The target is a 4'-phosphopantetheinyl transferase domain-containing protein from Liquorilactobacillus.

Target sequence: MPLKVGVDLVTTARVKPLIDNQLAGFLQQFTANEQLEAAHCHDELLYFTERFAAKEAVLKSLNILIKREFFVEIETLNNGFGKPVPHISGSVKEIFTGKKLQQLDLSLSYENGFVIAIAVVN

Starting nanobody, numbered sequentially along the chain: QVQLQESGGGLVQAGGSLRLSCAASGHTSGIYVMGWFRQAPGKEREFVGAISTLIGATSYADSVKDRFTISRDNAKNTVYLEMNNLKPEDTAVYYCAAKKGGLRLSRDPDEYDYWGQGTQVTVSS

A model of the two together, with the target as the first chain:
Amino acid sequence: MPLKVGVDLVTTARVKPLIDNQLAGFLQQFTANEQLEAAHCHDELLYFTERFAAKEAVLKSLNILIKREFFVEIETLNNGFGKPVPHISGSVKEIFTGKKLQQLDLSLSYENGFVIAIAVVN
Amino acid sequence: QVQLQESGGGLVQAGGSLRLSCAASGHTSGIYVMGWFRQAPGKEREFVGAISTLIGATSYADSVKDRFTISRDNAKNTVYLEMNNLKPEDTAVYYCAAKKGGLRLSRDPDEYDYWGQGTQVTVSS
């Protein structure tokens, strides 16, 4: 099975007005568990920027048309070691299994207001 | 402008219970986090707990965890602090606070934009 990659680059500057001015609408793209993690995290701007980038990267790795309703089907939570771990559900999972993919992994990095998310599937 | 009004304070015996209310009025549409702080004489204002009015998530200071519960009634723009198993150390003026924007349940009073005038809670031995 060939390796597939999706990458996304998102600035915290793009996300900040959504948190400041449009929060109720913006939250509709995040799962309840992501919202709960965000409420308790130290840096919510970075948290939301990372999870938004992660959703985009995963969708790009599947080479499908990106729709906003897919965003809640891609959930990234921290495990007990602080590592972001992606989980997919719903239509995105059906596409994933329909393409006979078995593994999804995610890496995030942040520097100077830029978040990069890399999703790898095979 | 947001106005916060606390009520429900008073004198209670140790081991007792008390419920505080904080009603928010004015331009509340951007208020997604409300908090409770307290200040005893000669001490700094300390965090008690906070709630997201949008998602219902809560956070508490360790000293009150498992004894205090914050809840909300969004139809009334009101949050509550239910205090159980009260101790003399809980004696303080309790303040309600509100924060514009964001979801983070901040423990830092400087992050809160609006404050009530406070309600006295006195716990006797």

All structures and binding outcomes here are computed predictions, and none comes from an assay.

## Trial 1: R104->N and L105->K

With R104->N and L105->K in the nanobody's CDR3, computed binding went down sharply. R104 had hydrogen-bonded to the backbone of target loop residues C41 and H42, while L105 lay against target A39 and H40. The variant had no reliable pose, so neither substitution could be blamed individually.

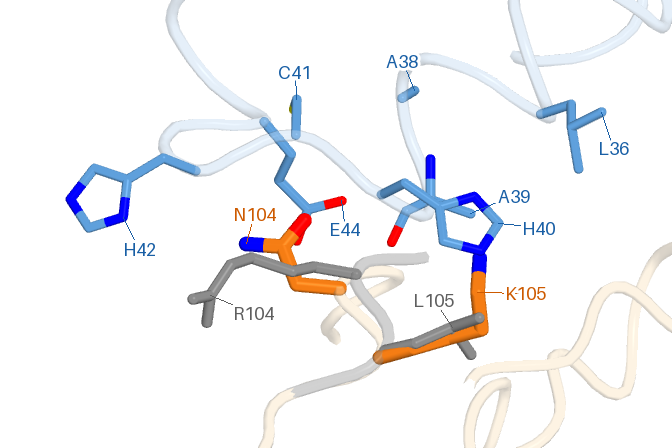
R104->N and L105->K laid onto the earlier pose near target A39 to E44, with old side chains gray, new ones orange and target residues blue. Only one of the repeated predictions is pictured each time, with dashes for its possible hydrogen bonds; the text goes by what most predictions agree on, which may be fewer bonds.

## Trial 2: Y32->H and L103->I

Y32->H in CDR1 and L103->I in CDR3 came out ahead in the prediction. H32 rested against target L23, as tyrosine had. I103 kept leucine's contacts with target L27, Q35 and A39 and its backbone hydrogen bond to E44, and also reached F48. Isoleucine may have fitted this largely hydrophobic patch better, although either substitution could have contributed. This variant became the parent sequence.

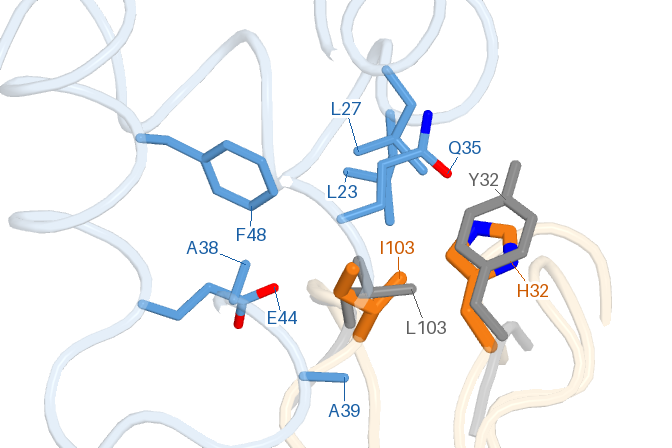
L103->I and Y32->H with target L23, L27, Q35, A39 and F48.

## Trial 3: L54->F and R104->T

Pairing L54->F in CDR2 with R104->T ranked far lower than the parent sequence. L54 had spanned target L23, A24 and L27, but phenylalanine missed L23. T104 gained a hydrogen bond to the target's A38 backbone while losing arginine's contact with H42 and the backbone bond to E44. Either loss could have mattered.

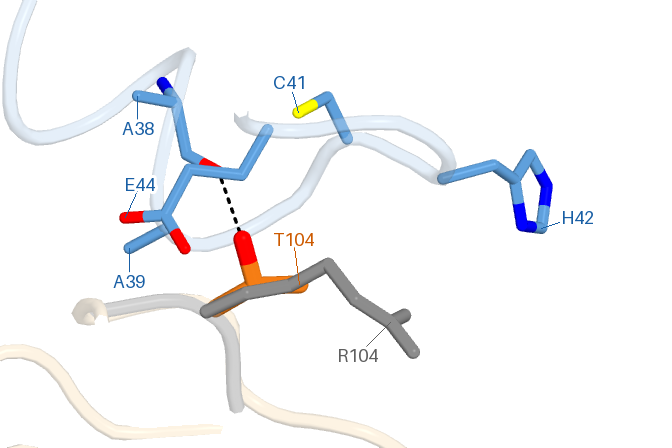
R104->T beside target A38, H42 and E44.

## Trial 4: S59->N and R104->N

Computed binding was essentially unchanged by S59->N in CDR2 plus R104->N. N59 settled against target H40, which serine had only grazed, while the binder's L105 lost that contact. N104 held on to target E44 and exchanged packing against H42 for hydrogen bonds to the backbone of A38, A39 and C41. Arginine therefore seemed replaceable in this combination, but the parent sequence was retained.

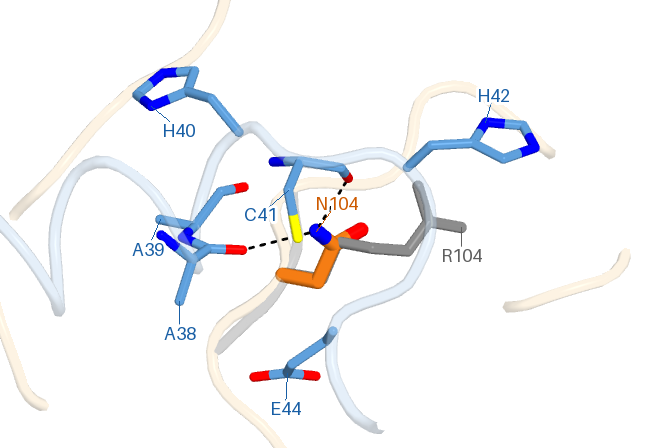
R104->N among target A38, A39, C41 and E44.

## Trial 5: A57->L and I103->V

The variant carrying A57->L in CDR2 and I103->V fell far behind in the prediction. L57 leaned on target L36, which alanine had hardly reached, and the smaller V103 swapped target Q35 for A38. The binder also lost its hold on target H40 through both T58's backbone hydrogen bond and L105's packing. Extra bulk at 57 may have displaced these neighbors.

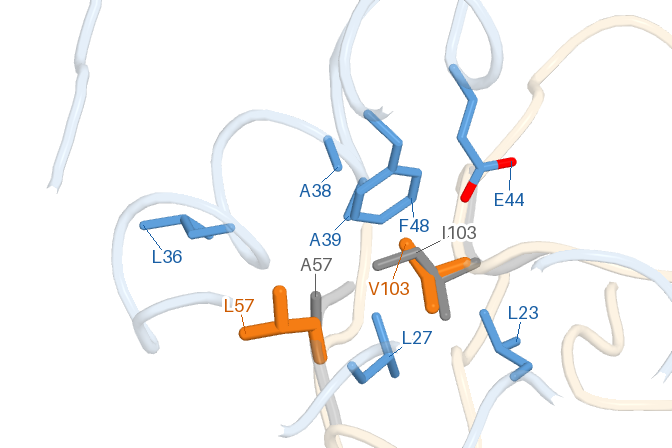
I103->V and A57->L with target L27, L36, A38 and F48.

## Trial 6: H32->M and L54->Y

H32->M together with L54->Y ranked lower. Methionine preserved the contact with target L23, but Y54 touched only L27, giving up L23 and A24. As with phenylalanine, a flat ring appeared to cover this helical surface less well than leucine.

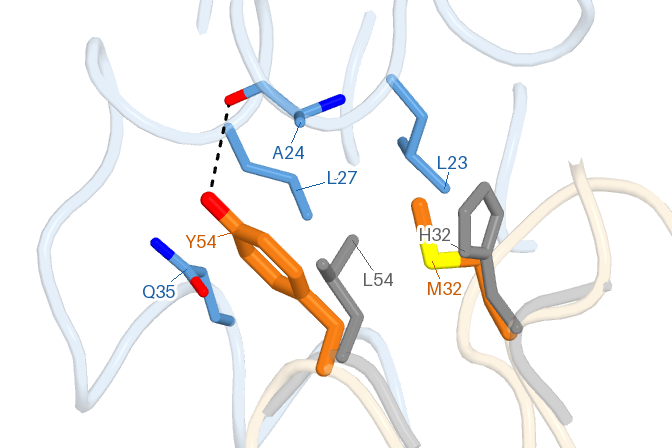
L54->Y and H32->M near target L23, A24 and L27.

## Trial 7: S59->N and G102->R

Computed binding went down when S59->N was combined with G102->R in CDR3. N59 again met target H40. Where glycine had made little contact, arginine lay against target I19 and E44 and formed a salt bridge with D20, but also approached the positive K16. The binder's I103, R104 and L105 lost packing against target Q35, E44 and H40, respectively. The salt bridge may not have made up for repulsion and a disturbed loop.

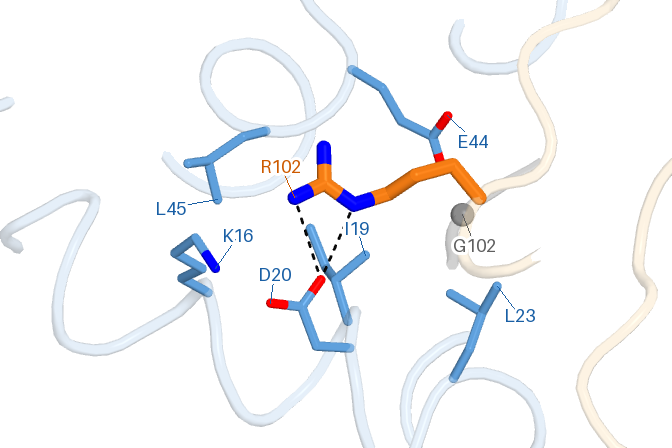
G102->R near target K16, I19, D20 and E44.

## Trial 8: I55->H and R104->I

I55->H in CDR2 and R104->I left the design far behind in the prediction. I55 had rested on target Q35, and R104 on H42 and E44. Isoleucine at 104 offered no polar side chain for that polar site, but without a dependable pose the cause remained uncertain.

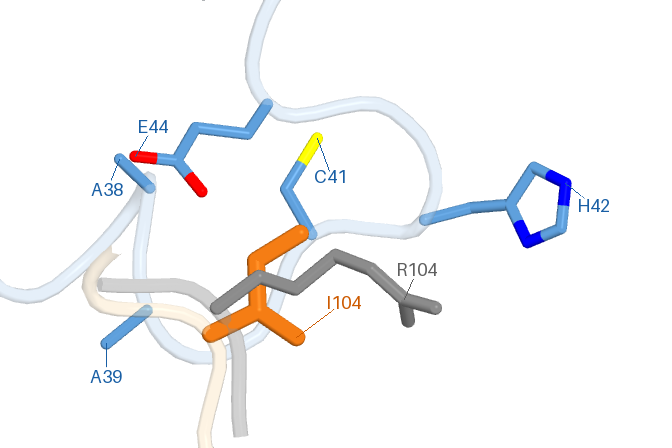
R104->I beside target C41, H42 and E44.

## Trial 9: I55->W and I103->Q

The combination of I55->W and I103->Q ranked far lower. No convincing pose emerged. Tryptophan may have crowded target Q35, and polar glutamine may have been a poor partner for the target's L27 and F48.

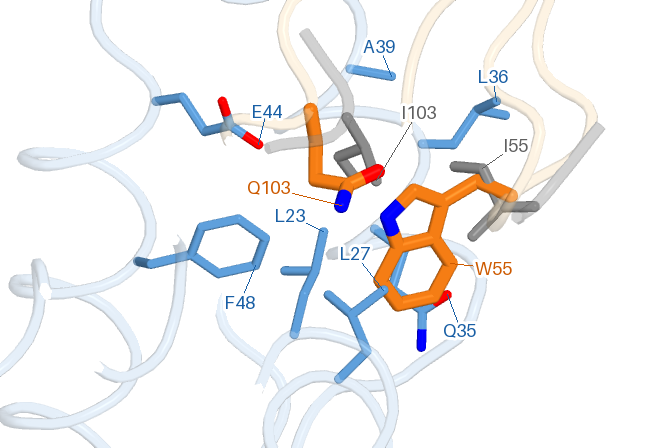
I103->Q and I55->W laid onto the earlier pose near target L27, Q35 and F48.

## Trial 10: G102->H and R104->T

G102->H with R104->T sent computed binding down steeply. H102 contacted target I19 and E44, and both new side chains hydrogen-bonded to E44. However, position 104 no longer packed against target H42 or E44, and the binder's I103 lost Q35. The added hydrogen bonds apparently did not compensate.

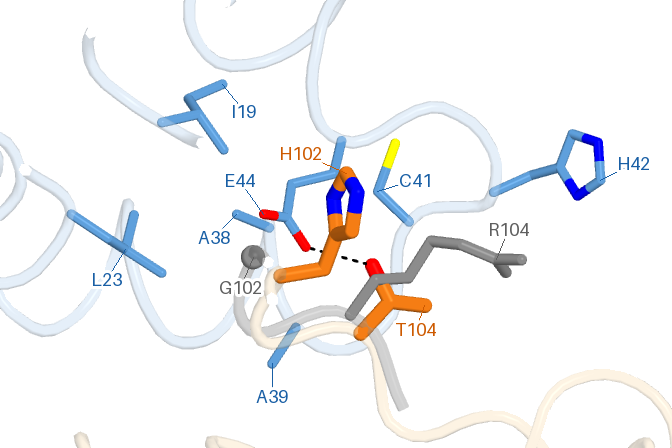
R104->T and G102->H around target I19, H42 and E44.

## Trial 11: R104->Y and L105->K

Making R104->Y and L105->K put the variant far behind in the prediction. As in trial 1, no pose could be trusted. Both variants placed a charged lysine where leucine had covered target A39 and H40, making it a plausible culprit, though it was never tried alone.

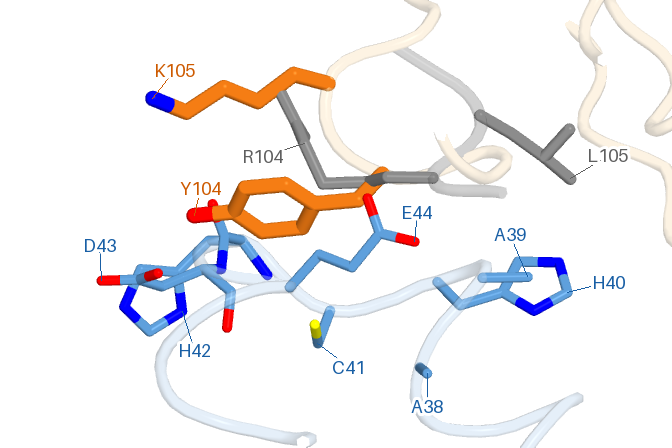
R104->Y and L105->K laid onto the earlier pose near target A39, H40, H42 and E44.

## Trial 12: L54->F and L105->F

With L54->F and L105->F, the design ranked far lower. F54 again missed target L23. F105 kept leucine's packing against target A39 and H40 and its backbone bond to A39, but the binder's T58 lost its hydrogen bond to H40. The larger rings may have shifted CDR2.

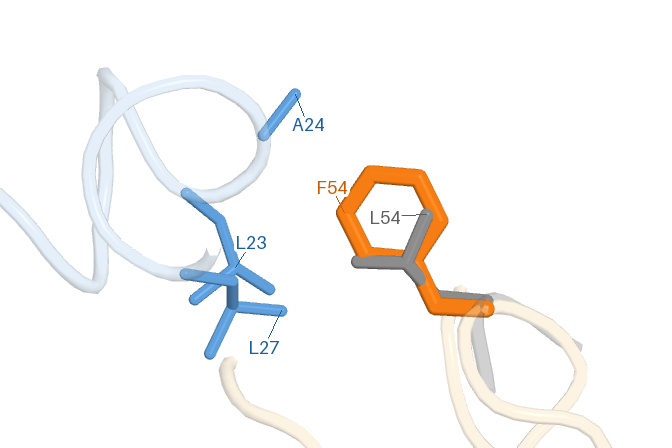
L54->F against target L23, A24 and L27.

## Trial 13: G102->D and R104->K

Computed binding went far down for G102->D plus R104->K. D102 put a negative charge against target E44, probably a repulsive pairing. K104 contacted target H42 and kept the backbone bond to E44 but no longer packed against it. The binder's I103 lost target Q35 and F48, so each side chain tried at 102 so far had coincided with poorer packing next door.

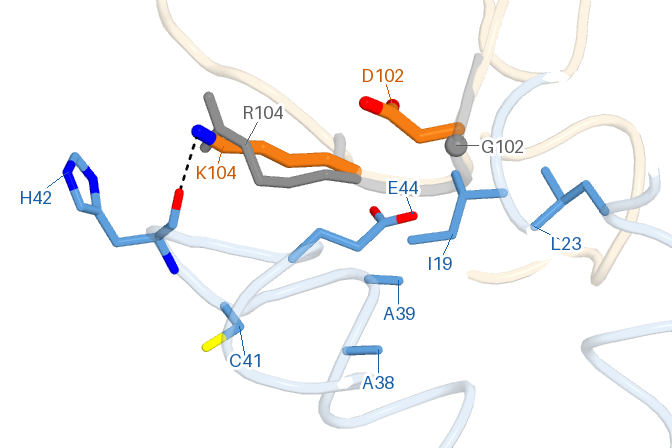
R104->K and G102->D near target H42 and E44.

## Trial 14: I55->R and G102->A

I55->R alongside G102->A came out far behind in the prediction. The complex could not be modelled reliably, as with the other replacements of I55. Arginine may have fitted poorly beside target Q35, or CDR3 may have needed glycine's backbone freedom.

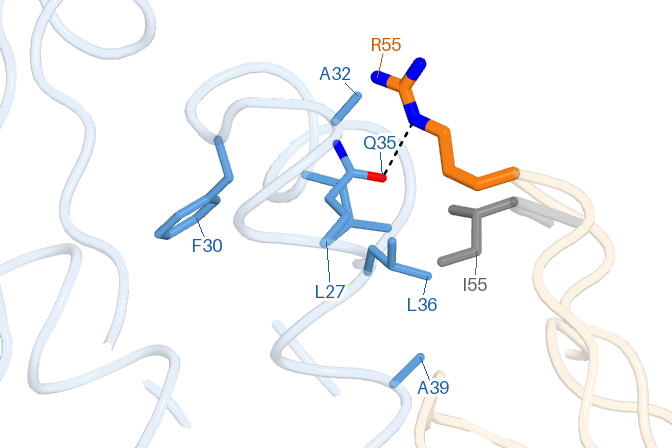
I55->R near target L27, Q35 and L36.

## Trial 15: G30->S and H32->Y

G30->S and the reversion H32->Y, both in CDR1, ranked lower. Position 30 had no lasting target contact either way, and tyrosine met target L23 as histidine had. The contacts did not explain the drop, which was consistent with a preference for H32 but could also have come from serine.

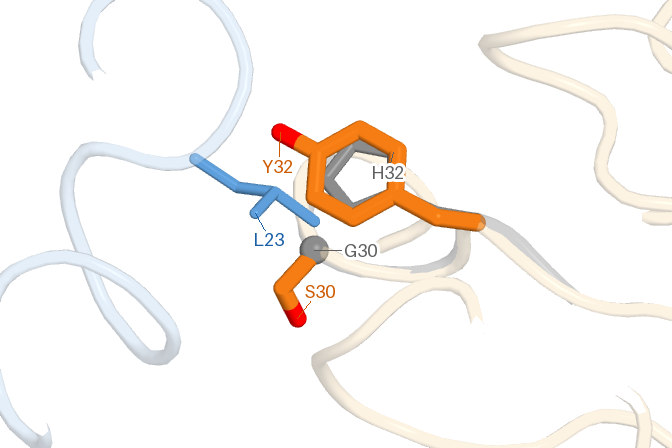
H32->Y and G30->S with target L23.

## Trial 16: S52->A and E111->D

With S52->A in CDR2 and E111->D in CDR3, computed binding went up. Neither position made steady contact with the target before or after. An indirect effect on loop shape was possible, but the contacts offered no explanation. This variant became the parent sequence.

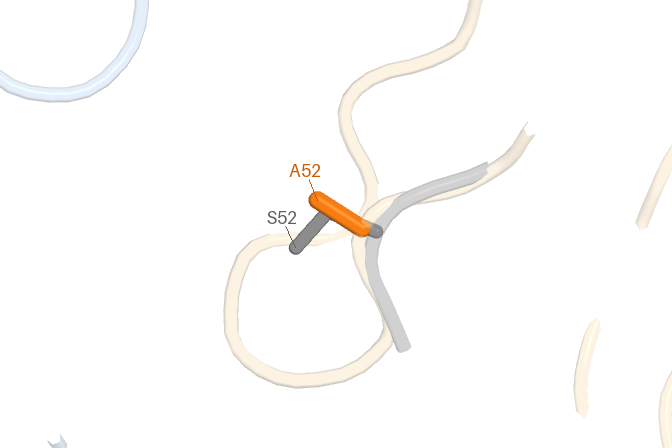
S52->A, with no target residue close enough to draw.

## What the predictions favored

The best design carried Y32->H, S52->A, L103->I and E111->D. It ranked far higher than the starting nanobody and had a confidently predicted interface.

Final sequence: QVQLQESGGGLVQAGGSLRLSCAASGHTSGIHVMGWFRQAPGKEREFVGAIATLIGATSYADSVKDRFTISRDNAKNTVYLEMNNLKPEDTAVYYCAAKKGGIRLSRDPDDYDYWGQGTQVTVSS

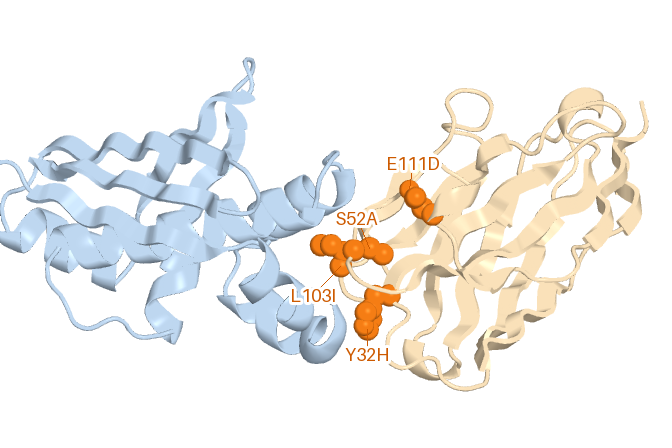
The final complex, with the target pale blue, the binder pale orange and side chains that differ from the start as orange spheres.

The predictions favored branched aliphatic side chains against the target's helices: binder I103 on L27, Q35, A39 and F48, L54 across L23, A24 and L27, I55 on Q35, and L105 on A39 and H40. Binder H32 added cover on target L23. Backbone hydrogen bonds ran from binder T58 to target H40, from I103 and R104 to E44, and from L105 to A39. Position 104 suited arginine, or asparagine when paired with N59, and 102 was best left as glycine.

Since substitutions came in pairs, the cautions are inferences. The predictions argued against aromatic rings at 54, bulky or polar replacements at 55, valine or glutamine at 103, lysine or phenylalanine at 105, and added bulk at 57 or 102. New contacts brought no predicted gain when they came at the cost of the existing hold on target L23, Q35, H40 or E44.